Student: The target is a type II toxin-antitoxin system HicB family antitoxin from Paenibacillus.

Target sequence: MQKDIEYYMSLNYTYRFQYVTNDPNYPQGYYFGSFEELDGCHTDAPTVEQLLTDLEEVKRDWLETKLEMGFPVPEPKR

Starting nanobody, numbered sequentially: QVQLVESGGGSVQAGGSLRLSCAASGVPVSAHRMGWFRQAPGKQREFVAAIFGRGGFTYYADSVKGRFTITRDNAKNTMYLQMDSLKPEDTAVYYCNAAVRDDYGDKTDYWGQGTQVTVSS

This is the structural model for those sequences.
Amino acid sequence: MQKDIEYYMSLNYTYRFQYVTNDPNYPQGYYFGSFEELDGCHTDAPTVEQLLTDLEEVKRDWLETKLEMGFPVPEPKR
Amino acid sequence: QVQLVESGGGSVQAGGSLRLSCAASGVPVSAHRMGWFRQAPGKQREFVAAIFGRGGFTYYADSVKGRFTITRDNAKNTMYLQMDSLKPEDTAVYYCNAAVRDDYGDKTDYWGQGTQVTVSS
């Protein structure tokens, strides 16, 4: 059996968070989050808690797209 | 190609309501930060409201909180701003915005051409 979506969703990918204060359109700031290992898998949110929630959803979408297209999916080193 | 088209602007008496629409193409409204901004004559463009990502978390400027509601219809790929209890101070050109990030995280802001809202005393 090939590794499926639930296999990858169970892996411990590395979160990166940034509080963005230098966007002149949003002077009150917001958070940007991504996964180090998953290029293009990122989102913005107004709070860290909301960011973490959205990151799980965008991770699933990113992984499903890569698997459907047959592209290699990186795994975290851990 | 990302395009954003606002509609729903007009003139209304103080205390009234308007609903703005932002029809998007080239970008899913569910995938990106979408926002409303406004610019009154002689002032800088200011943030009004945003709706974030798949969770649809909303964020409002203090001056509109409790009076304005941002929503989206993912099936129509359209974002809305319901504006209630309008005041003369809300008079401005209203712009919709999409903040789209590429694979490297670099953000590009896309803007509509704006729709005029005029609130009379």
């Amino acid at each position: 059996m090939q590794k499926d979506i639930e296999y990858y969703m169970s892996l411990n990918y590395t979160y990166r968070f940034q509080y963005v204060t230098n966007d002149p359109n949003y002077p009150q700031g917001y958070y940007f989050g991504s996964f180090e290992e998953l290029d293009g898998c990122h989102t913005d949110a107004p709070t860290v808690e909301q960011l973490l929630t959205d990151l799980e959803e965008v991770k699933r979408d990113w992984l499903e797209t890569k698997l459907e297209m047959g592209f290699p999916v990186p795994e975290p080193k851990r | 190609q990302v395009q954003l088209v606002e509609s729903g602007g007009g003139s209304v008496q103080a205390g009234g309501s308007l609903r703005l629409s932002c029809a998007a193409s080239g970008v899913p409204v569910s995938a990106h930060r979408m926002g409303w901004f406004r610019q009154a004559p002689g002032k800088q463009r200011e943030f009004v409201a945003a709706i974030f990502g798949r969770g649809g978390f909303t964020y409002y400027a203090d001056s509109v909180k409790g009076r304005f509601t941002i929503t989206r219809d993912n099936a129509k790929n359209t974002m809305y701003l319901q504006m209630d209890s309008l005041k003369p101070e809300d008079t401005a050109v209203y712009y919709c915005n999409a903040a789209v990030r590429d694979d490297y995280g670099d953000k590009t802001d896309y803007w509509g051409q704006g729709t005029q809202v005029t609130v009379s005393s």

Tutor: Every structure and outcome here is computed, and none has been confirmed by experiment.

Student: Consider R54L/D103Y in the binder. R54 forms salt bridges with the target's E57 and D61 and rests against V58, while D103 hydrogen-bonds backbone to backbone with target G40. Does the pair raise, lower, or preserve binding?

Tutor: It raises predicted binding and becomes the reference. L54 gives up the salt bridges but still lies against target E57 and V58. Y103 covers target D39 and G40, with a backbone hydrogen bond to H42. Added nonpolar contact may outweigh the lost charge pairs, though neither mutation can be credited alone.

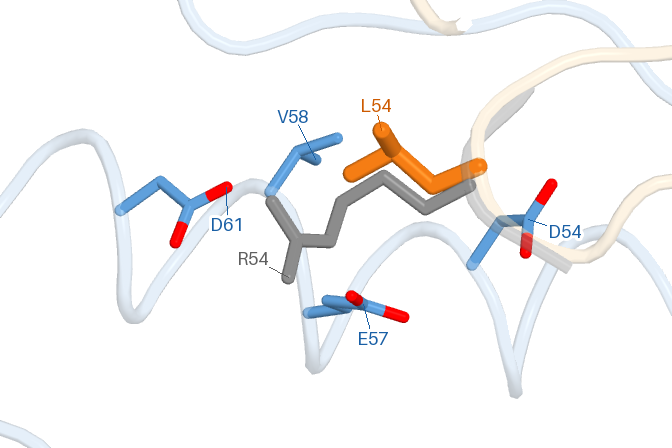
R54L beside target D54, E57, V58 and D61, with the old side chain gray, the new one orange and target residues blue. In every panel, a dashed line is a polar contact in that particular model; the text goes by what most predictions agree on, which may be fewer bonds.

Student: What's the binding verdict on R33I/G55L/A99K? Binder R33 pairs with target D23 and hydrogen-bonds to Y30, G55 makes a backbone hydrogen bond to target D54, and A99 has no steady contact.

Tutor: Favorable: predicted binding is stronger, and this is the new reference. I33 nestles against target Y26, Y30 and D44, while K99 takes over the D23 salt bridge. L55 keeps the backbone bond and adds contact along the target helix at T53, D54 and E57. The combination seems to preserve a charge pair while burying more surface.

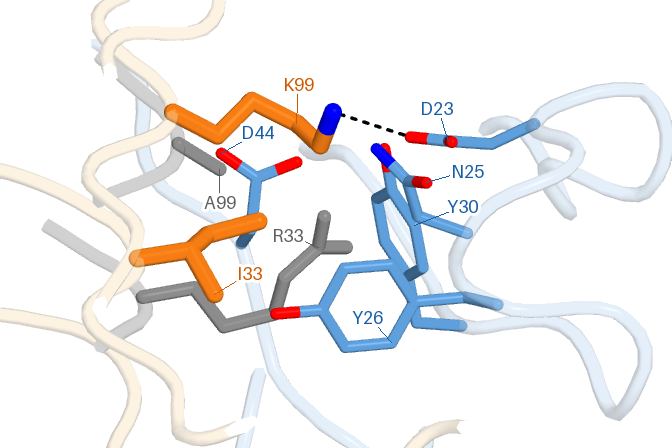
R33I and A99K with target D23, N25, Y26, Y30 and D44.

Student: F52L/L55G/Y103D: good idea or bad idea? F52, in CDR2, touches target Y26, Y30, D44, A45 and P46. L55 lies on the helix, and Y103 on target D39 and G40.

Tutor: Bad idea; predicted binding drops sharply, and no reliable complex emerges. All three side chains shrink, so lost packing is a plausible cause.

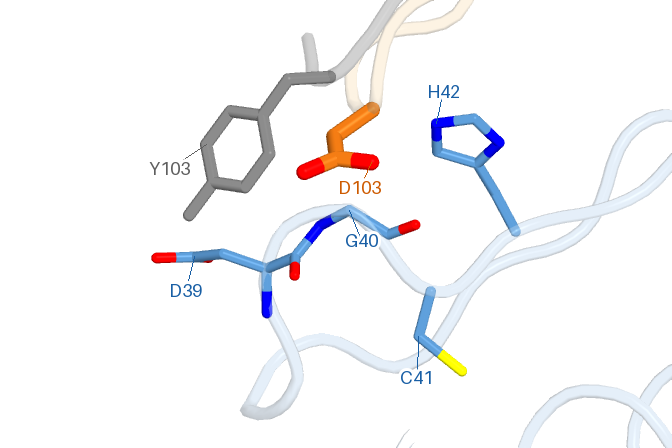
Y103D laid onto the earlier design's pose, near target D39, G40, C41 and H42.

Student: Consider Y59V/G105F. Binder Y59 contacts target Q28 and P46, and G105, in CDR3, only grazes F32 and H42. Does binding rise, fall, or hold?

Tutor: It rises in the prediction, so both mutations join the reference. V59 retains only the P46 contact. F105 settles against target F32 and H42, and binder Y103 gains a hydrogen bond to D39. A ring probably suits that aromatic patch on the target's strands, although its share of the gain isn't isolated.

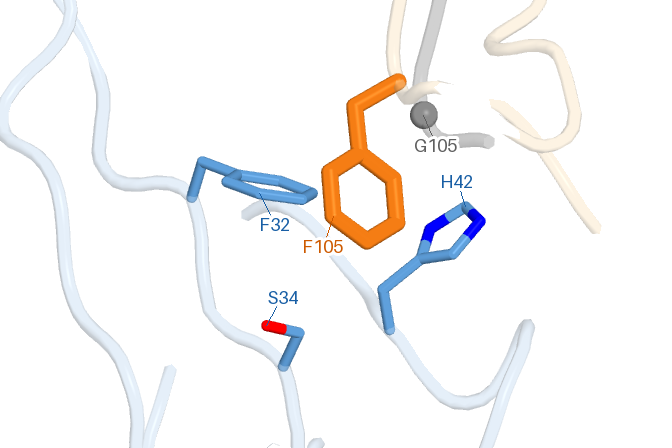
G105F with target F32, S34 and H42.

Student: What's the verdict on M34F/F52L? Binder M34 hardly reaches target Y26, while F52 spans Y26, Y30 and D44 through P46.

Tutor: Unfavorable: predicted binding is far weaker, with no dependable placement. Leucine may be unable to cover what the flat ring covers. Position 34 usually points into a nanobody's core, so extra bulk there could also hurt.

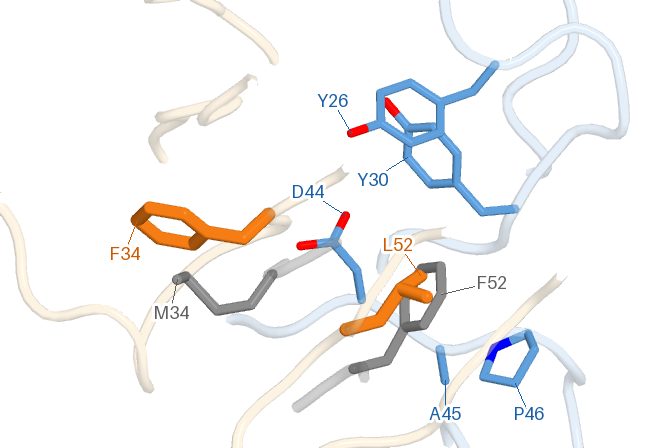
F52L and M34F with target Y26, Y30, D44, A45 and P46.

Student: Is L55Y/D109E a good or bad idea? L55 lies across target T53, D54 and E57. Binder D109 hydrogen-bonds to target N25 but sits near the like-charged D23.

Tutor: Bad idea; modelled binding falls steeply. Y55 keeps the backbone bond but packs only against T53, and binder F57 loses target D54. E109 has the same partners as before, including the like charge. The rigid tyrosine probably fits the helix less well than leucine.

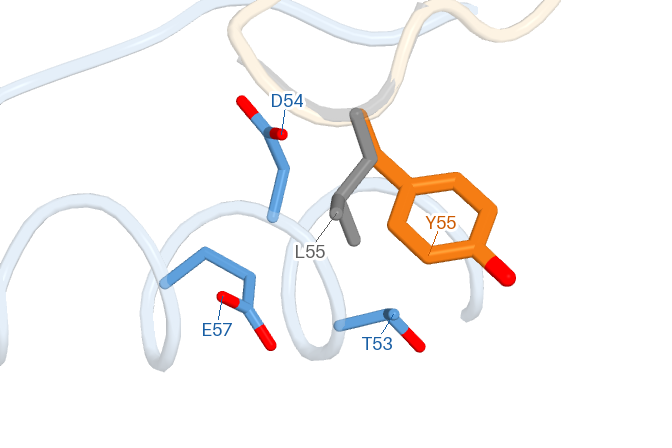
L55Y with target T53, D54 and E57.

Student: Consider G53A/F57I. Binder G53 skims target T43, D44 and D54, and F57 rests on P46, Q50, T53 and D54. Which way does binding go?

Tutor: Far down in the prediction, which finds no convincing arrangement. The loop may need glycine's small size or flexibility, and isoleucine may not reach from P46 to the helix. Either could be responsible.

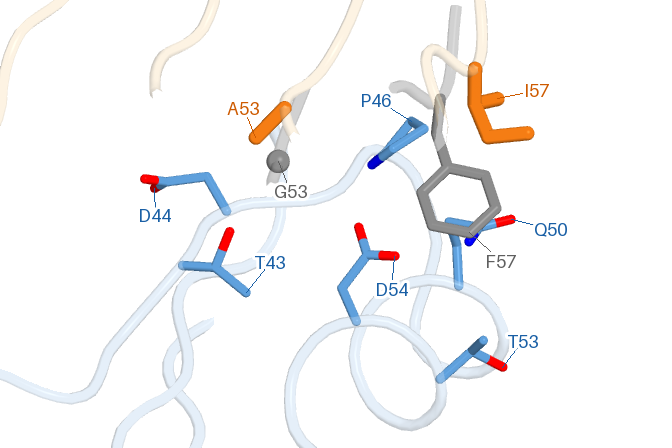
F57I and G53A with target T43, D44, P46, Q50, T53 and D54.

Student: What's the verdict on F52L/G53T? These neighbors sit over target D44, F52 with broad contact and G53 with very little.

Tutor: Unfavorable: much weaker computed binding, and no trustworthy pose. F52L has now lost the pose alongside three different sets of mutations, which suggests the ring matters, though threonine could also crowd the loop.

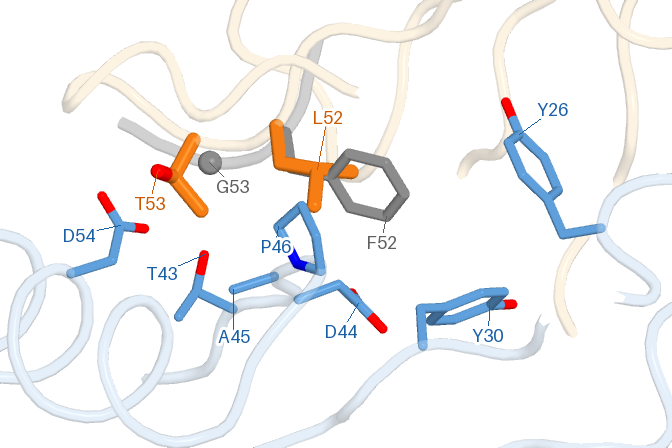
F52L and G53T laid onto the earlier design's pose, near target Y26, Y30, T43, D44, A45, P46 and D54.

Student: A50V/F52Y/L55I: good or bad for binding? Binder A50 touches target Y26, F52 sits between Y26 and P46, and L55 meets the helix.

Tutor: Bad; predicted affinity plunges and the placement is uncertain. These mutations look conservative, but an added hydroxyl and two side chains that branch next to the backbone may be too much for a snug site.

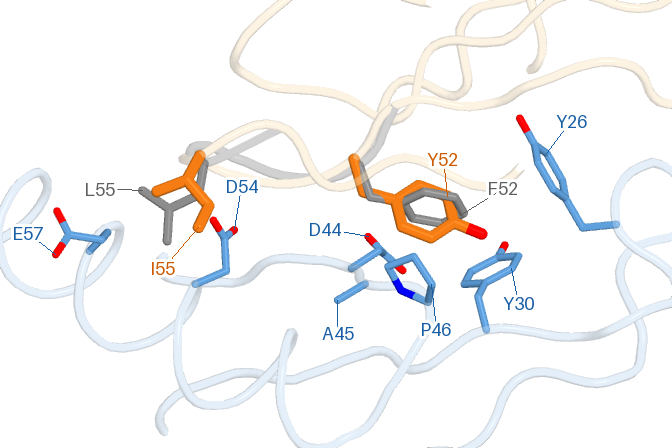
F52Y and L55I laid onto the earlier design's pose, near target Y26, Y30, D44, A45, P46, D54 and E57.

Student: Consider G53L/R101I/D102E. Binder R101 lies on target F32 and H42 and forms a salt bridge with D44. G53 and D102 make only glancing contact. Is binding raised, lowered, or preserved?

Tutor: Greatly lowered, by prediction, with no credible complex. Isoleucine cannot make the salt bridge, and leucine may not fit where glycine sits. Their effects can't be separated from that of D102E.

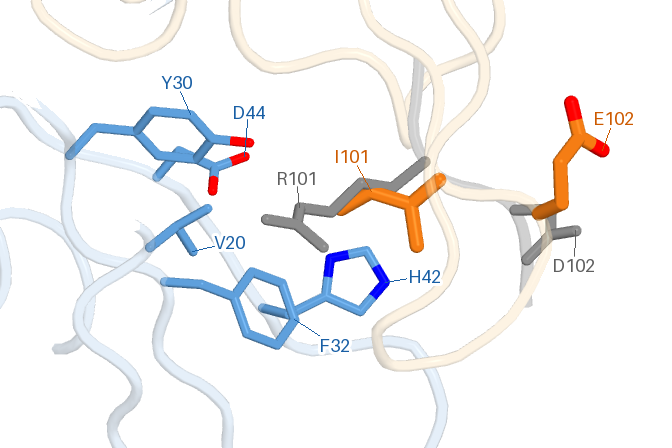
R101I and D102E with target V20, Y30, F32, H42 and D44.

Student: What's the verdict on G35S/F52R/F57M? Binder G35 just brushes target Y26, while the two phenylalanines both contact P46.

Tutor: Unfavorable: predicted binding is far weaker, and the nanobody finds no settled position. Both CDR2 rings are gone, and the target's nearby acids apparently don't make arginine an adequate substitute in this combination.

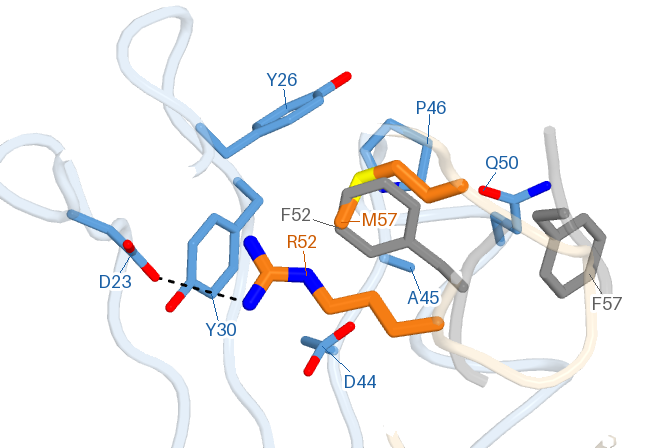
F52R and F57M with target D23, Y26, Y30, D44, A45, P46 and Q50.

Student: Would L55G/K99V be a good idea? L55 covers the helix, and K99 pairs with target D23 while leaning on Y26.

Tutor: No; computed binding drops a long way. G55 retains only the backbone bond, and V99 only the Y26 contact. Binder K107 picks up a salt bridge to D23, but A50 and F52 both lose Y26. A replacement charge pair apparently can't make up for the looser packing.

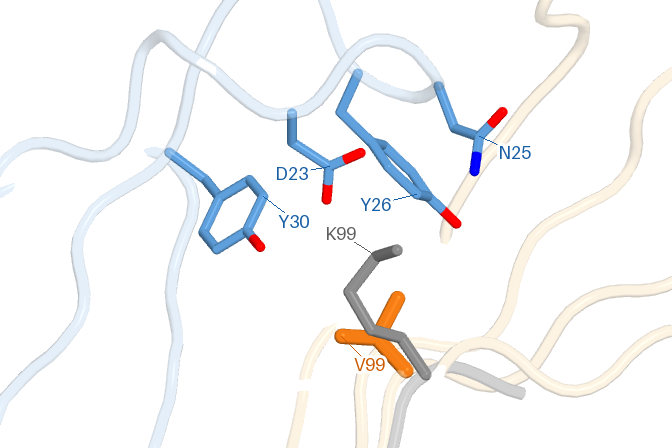
K99V with target D23, N25, Y26 and Y30.

Student: Consider I33Q/L54R/F105G. I33 touches target Y26, Y30 and D44, L54 touches E57 and V58, and F105 touches F32 and H42. What happens to binding?

Tutor: It is predicted to fall markedly. Q33 loses D44, and G105 leaves the aromatic patch nearly bare. R54 regains a salt bridge to target D61 but loses V58. Again, nonpolar coverage seems worth more than an extra charge pair.

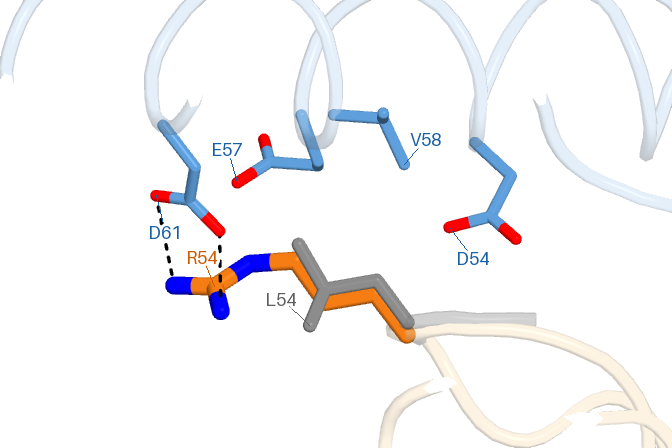
L54R with target D54, E57, V58 and D61.

Student: What's the verdict on I33L/F57L? Binder I33 sits among target Y26, Y30 and D44, and F57 reaches from P46 to D54.

Tutor: Unfavorable: far weaker in the prediction. L33 misses D44, and L57 keeps target P46 and Q50 but not T53 or D54. Binder L54 also loses its backbone bond. Both replacements are hydrophobic, so shape and reach probably matter too.

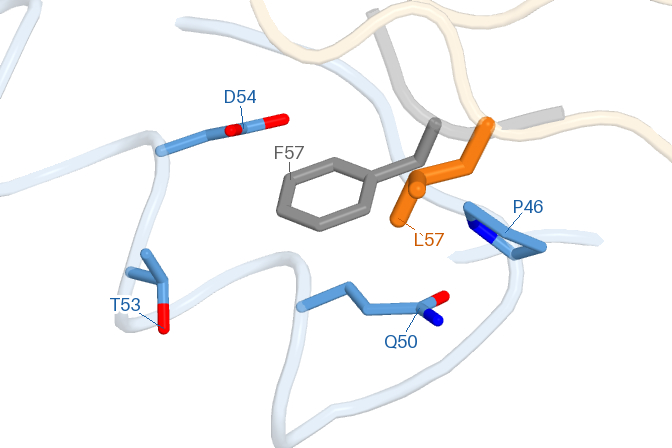
F57L with target P46, Q50, T53 and D54.

Student: I33R/R101G: good idea or bad? Both binder residues contact target D44, I33 beside the two tyrosines and R101 through a salt bridge.

Tutor: Bad idea; expected affinity drops heavily. R33 touches D44 and hydrogen-bonds to Y26, but forms no salt bridge and leaves Y30. G101 scarcely meets H42, and binder F105 loses target F32. R101 may therefore help support the neighboring ring as well as supplying charge.

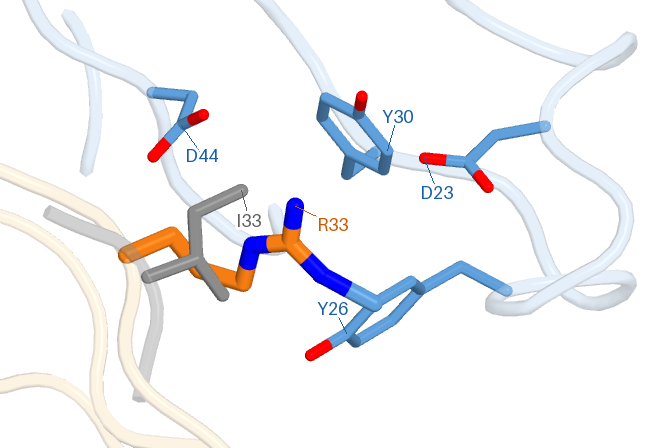
I33R with target D23, Y26, Y30 and D44.

Student: Consider L55A/V59A. L55 spans target T53, D54 and E57, and V59 touches P46. Does this raise, lower, or preserve binding?

Tutor: It lowers predicted binding substantially. A55 contacts only D54, A59 hardly reaches P46, and binder F52 loses Y26. Methyl groups seem too short to fill these spaces.

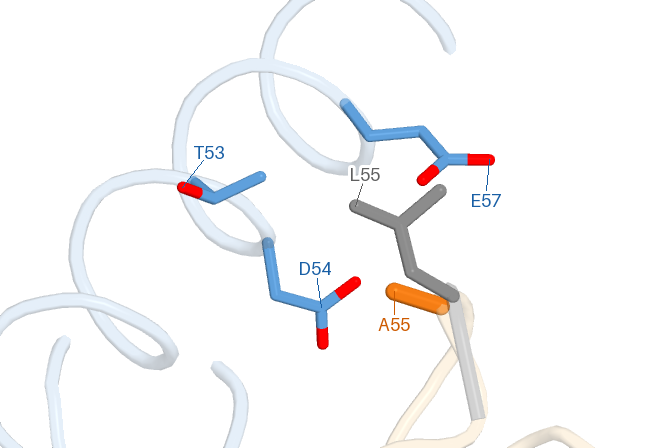
L55A with target T53, D54 and E57.

Student: What's the verdict on L55K/D109N? L55 faces the target's acidic D54 and E57, while D109 bonds to N25 close to D23.

Tutor: Unfavorable: modelled binding is much weaker. K55 keeps the helix contacts and gains a salt bridge to E57, but loses the backbone bond. N109 removes the like charge along with the N25 hydrogen bond. The lost bonds, or the cost of partly burying lysine, may outweigh the better charge match.

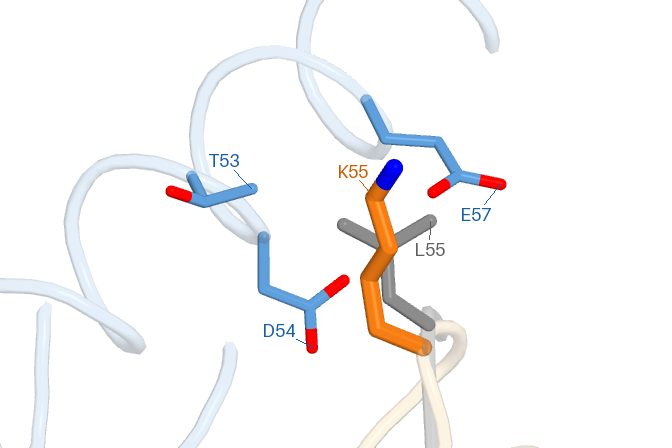
L55K with target T53, D54 and E57.

Student: Is I33Q/L54I good or bad for binding? I33 contacts target Y26, Y30 and D44. L54 lies on E57 and V58, with a backbone bond to target D54.

Tutor: Bad; predicted binding falls sharply. I54 keeps the same partners, while Q33 again loses D44. That hints at position 33, but such modest contact changes don't fully explain so large a drop.

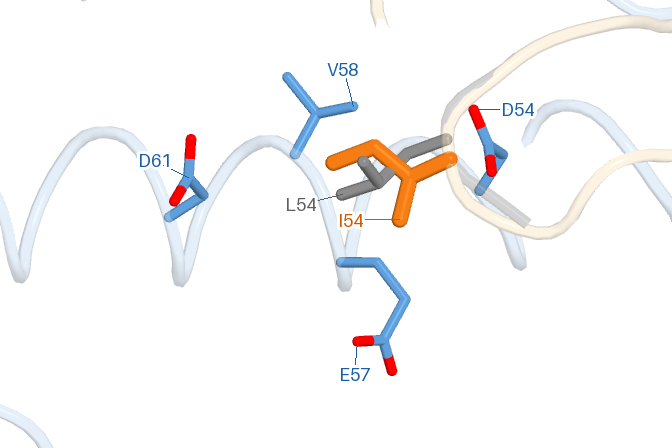
L54I with target D54, E57, V58 and D61.

Student: Which design is best overall?

Tutor: The reference carrying R33I/R54L/G55L/Y59V/A99K/D103Y/G105F. Its interface is confidently modelled, and it is predicted to bind far better than the starting nanobody.

Final sequence: QVQLVESGGGSVQAGGSLRLSCAASGVPVSAHIMGWFRQAPGKQREFVAAIFGLLGFTVYADSVKGRFTITRDNAKNTMYLQMDSLKPEDTAVYYCNAKVRDYYFDKTDYWGQGTQVTVSS

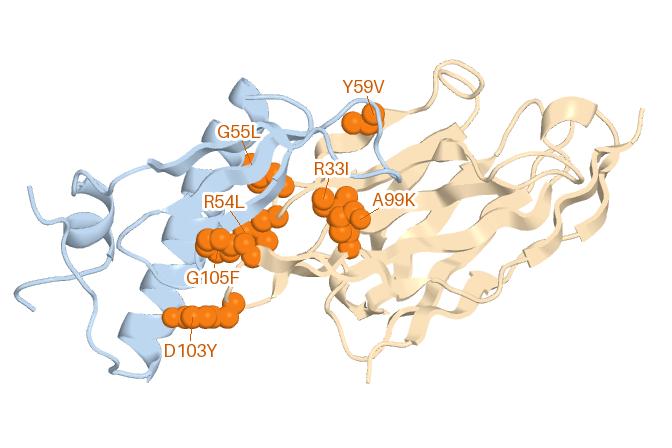
The whole final complex, with the target pale blue, the binder pale orange and side chains that differ from the start as orange spheres.

Student: What does this target want from a binder?

Tutor: The predictions favor close nonpolar packing, acidic as the surface is, though every variant combines mutations and so each position's role is inferred. Binder I33 and F52 cover target Y26, Y30 and D44, with F37, F47 and A50 also surrounding Y26. F57 links target P46 to the helix, where leucines at binder 54 and 55 add packing and backbone bonds to target D54. V59 rests against P46.

In CDR3, they favor aromatic side chains at 103 and 105, facing target D39 and the F32 and H42 patch respectively, and positive ones at 99 and 101, pairing with D23 and D44.

They argue against replacing F52 or F57, enlarging G53, swapping I33 or L55 even for similar residues, removing the charges at 99 and 101, or putting positive residues at 54 and 55 just because the target helix is acidic.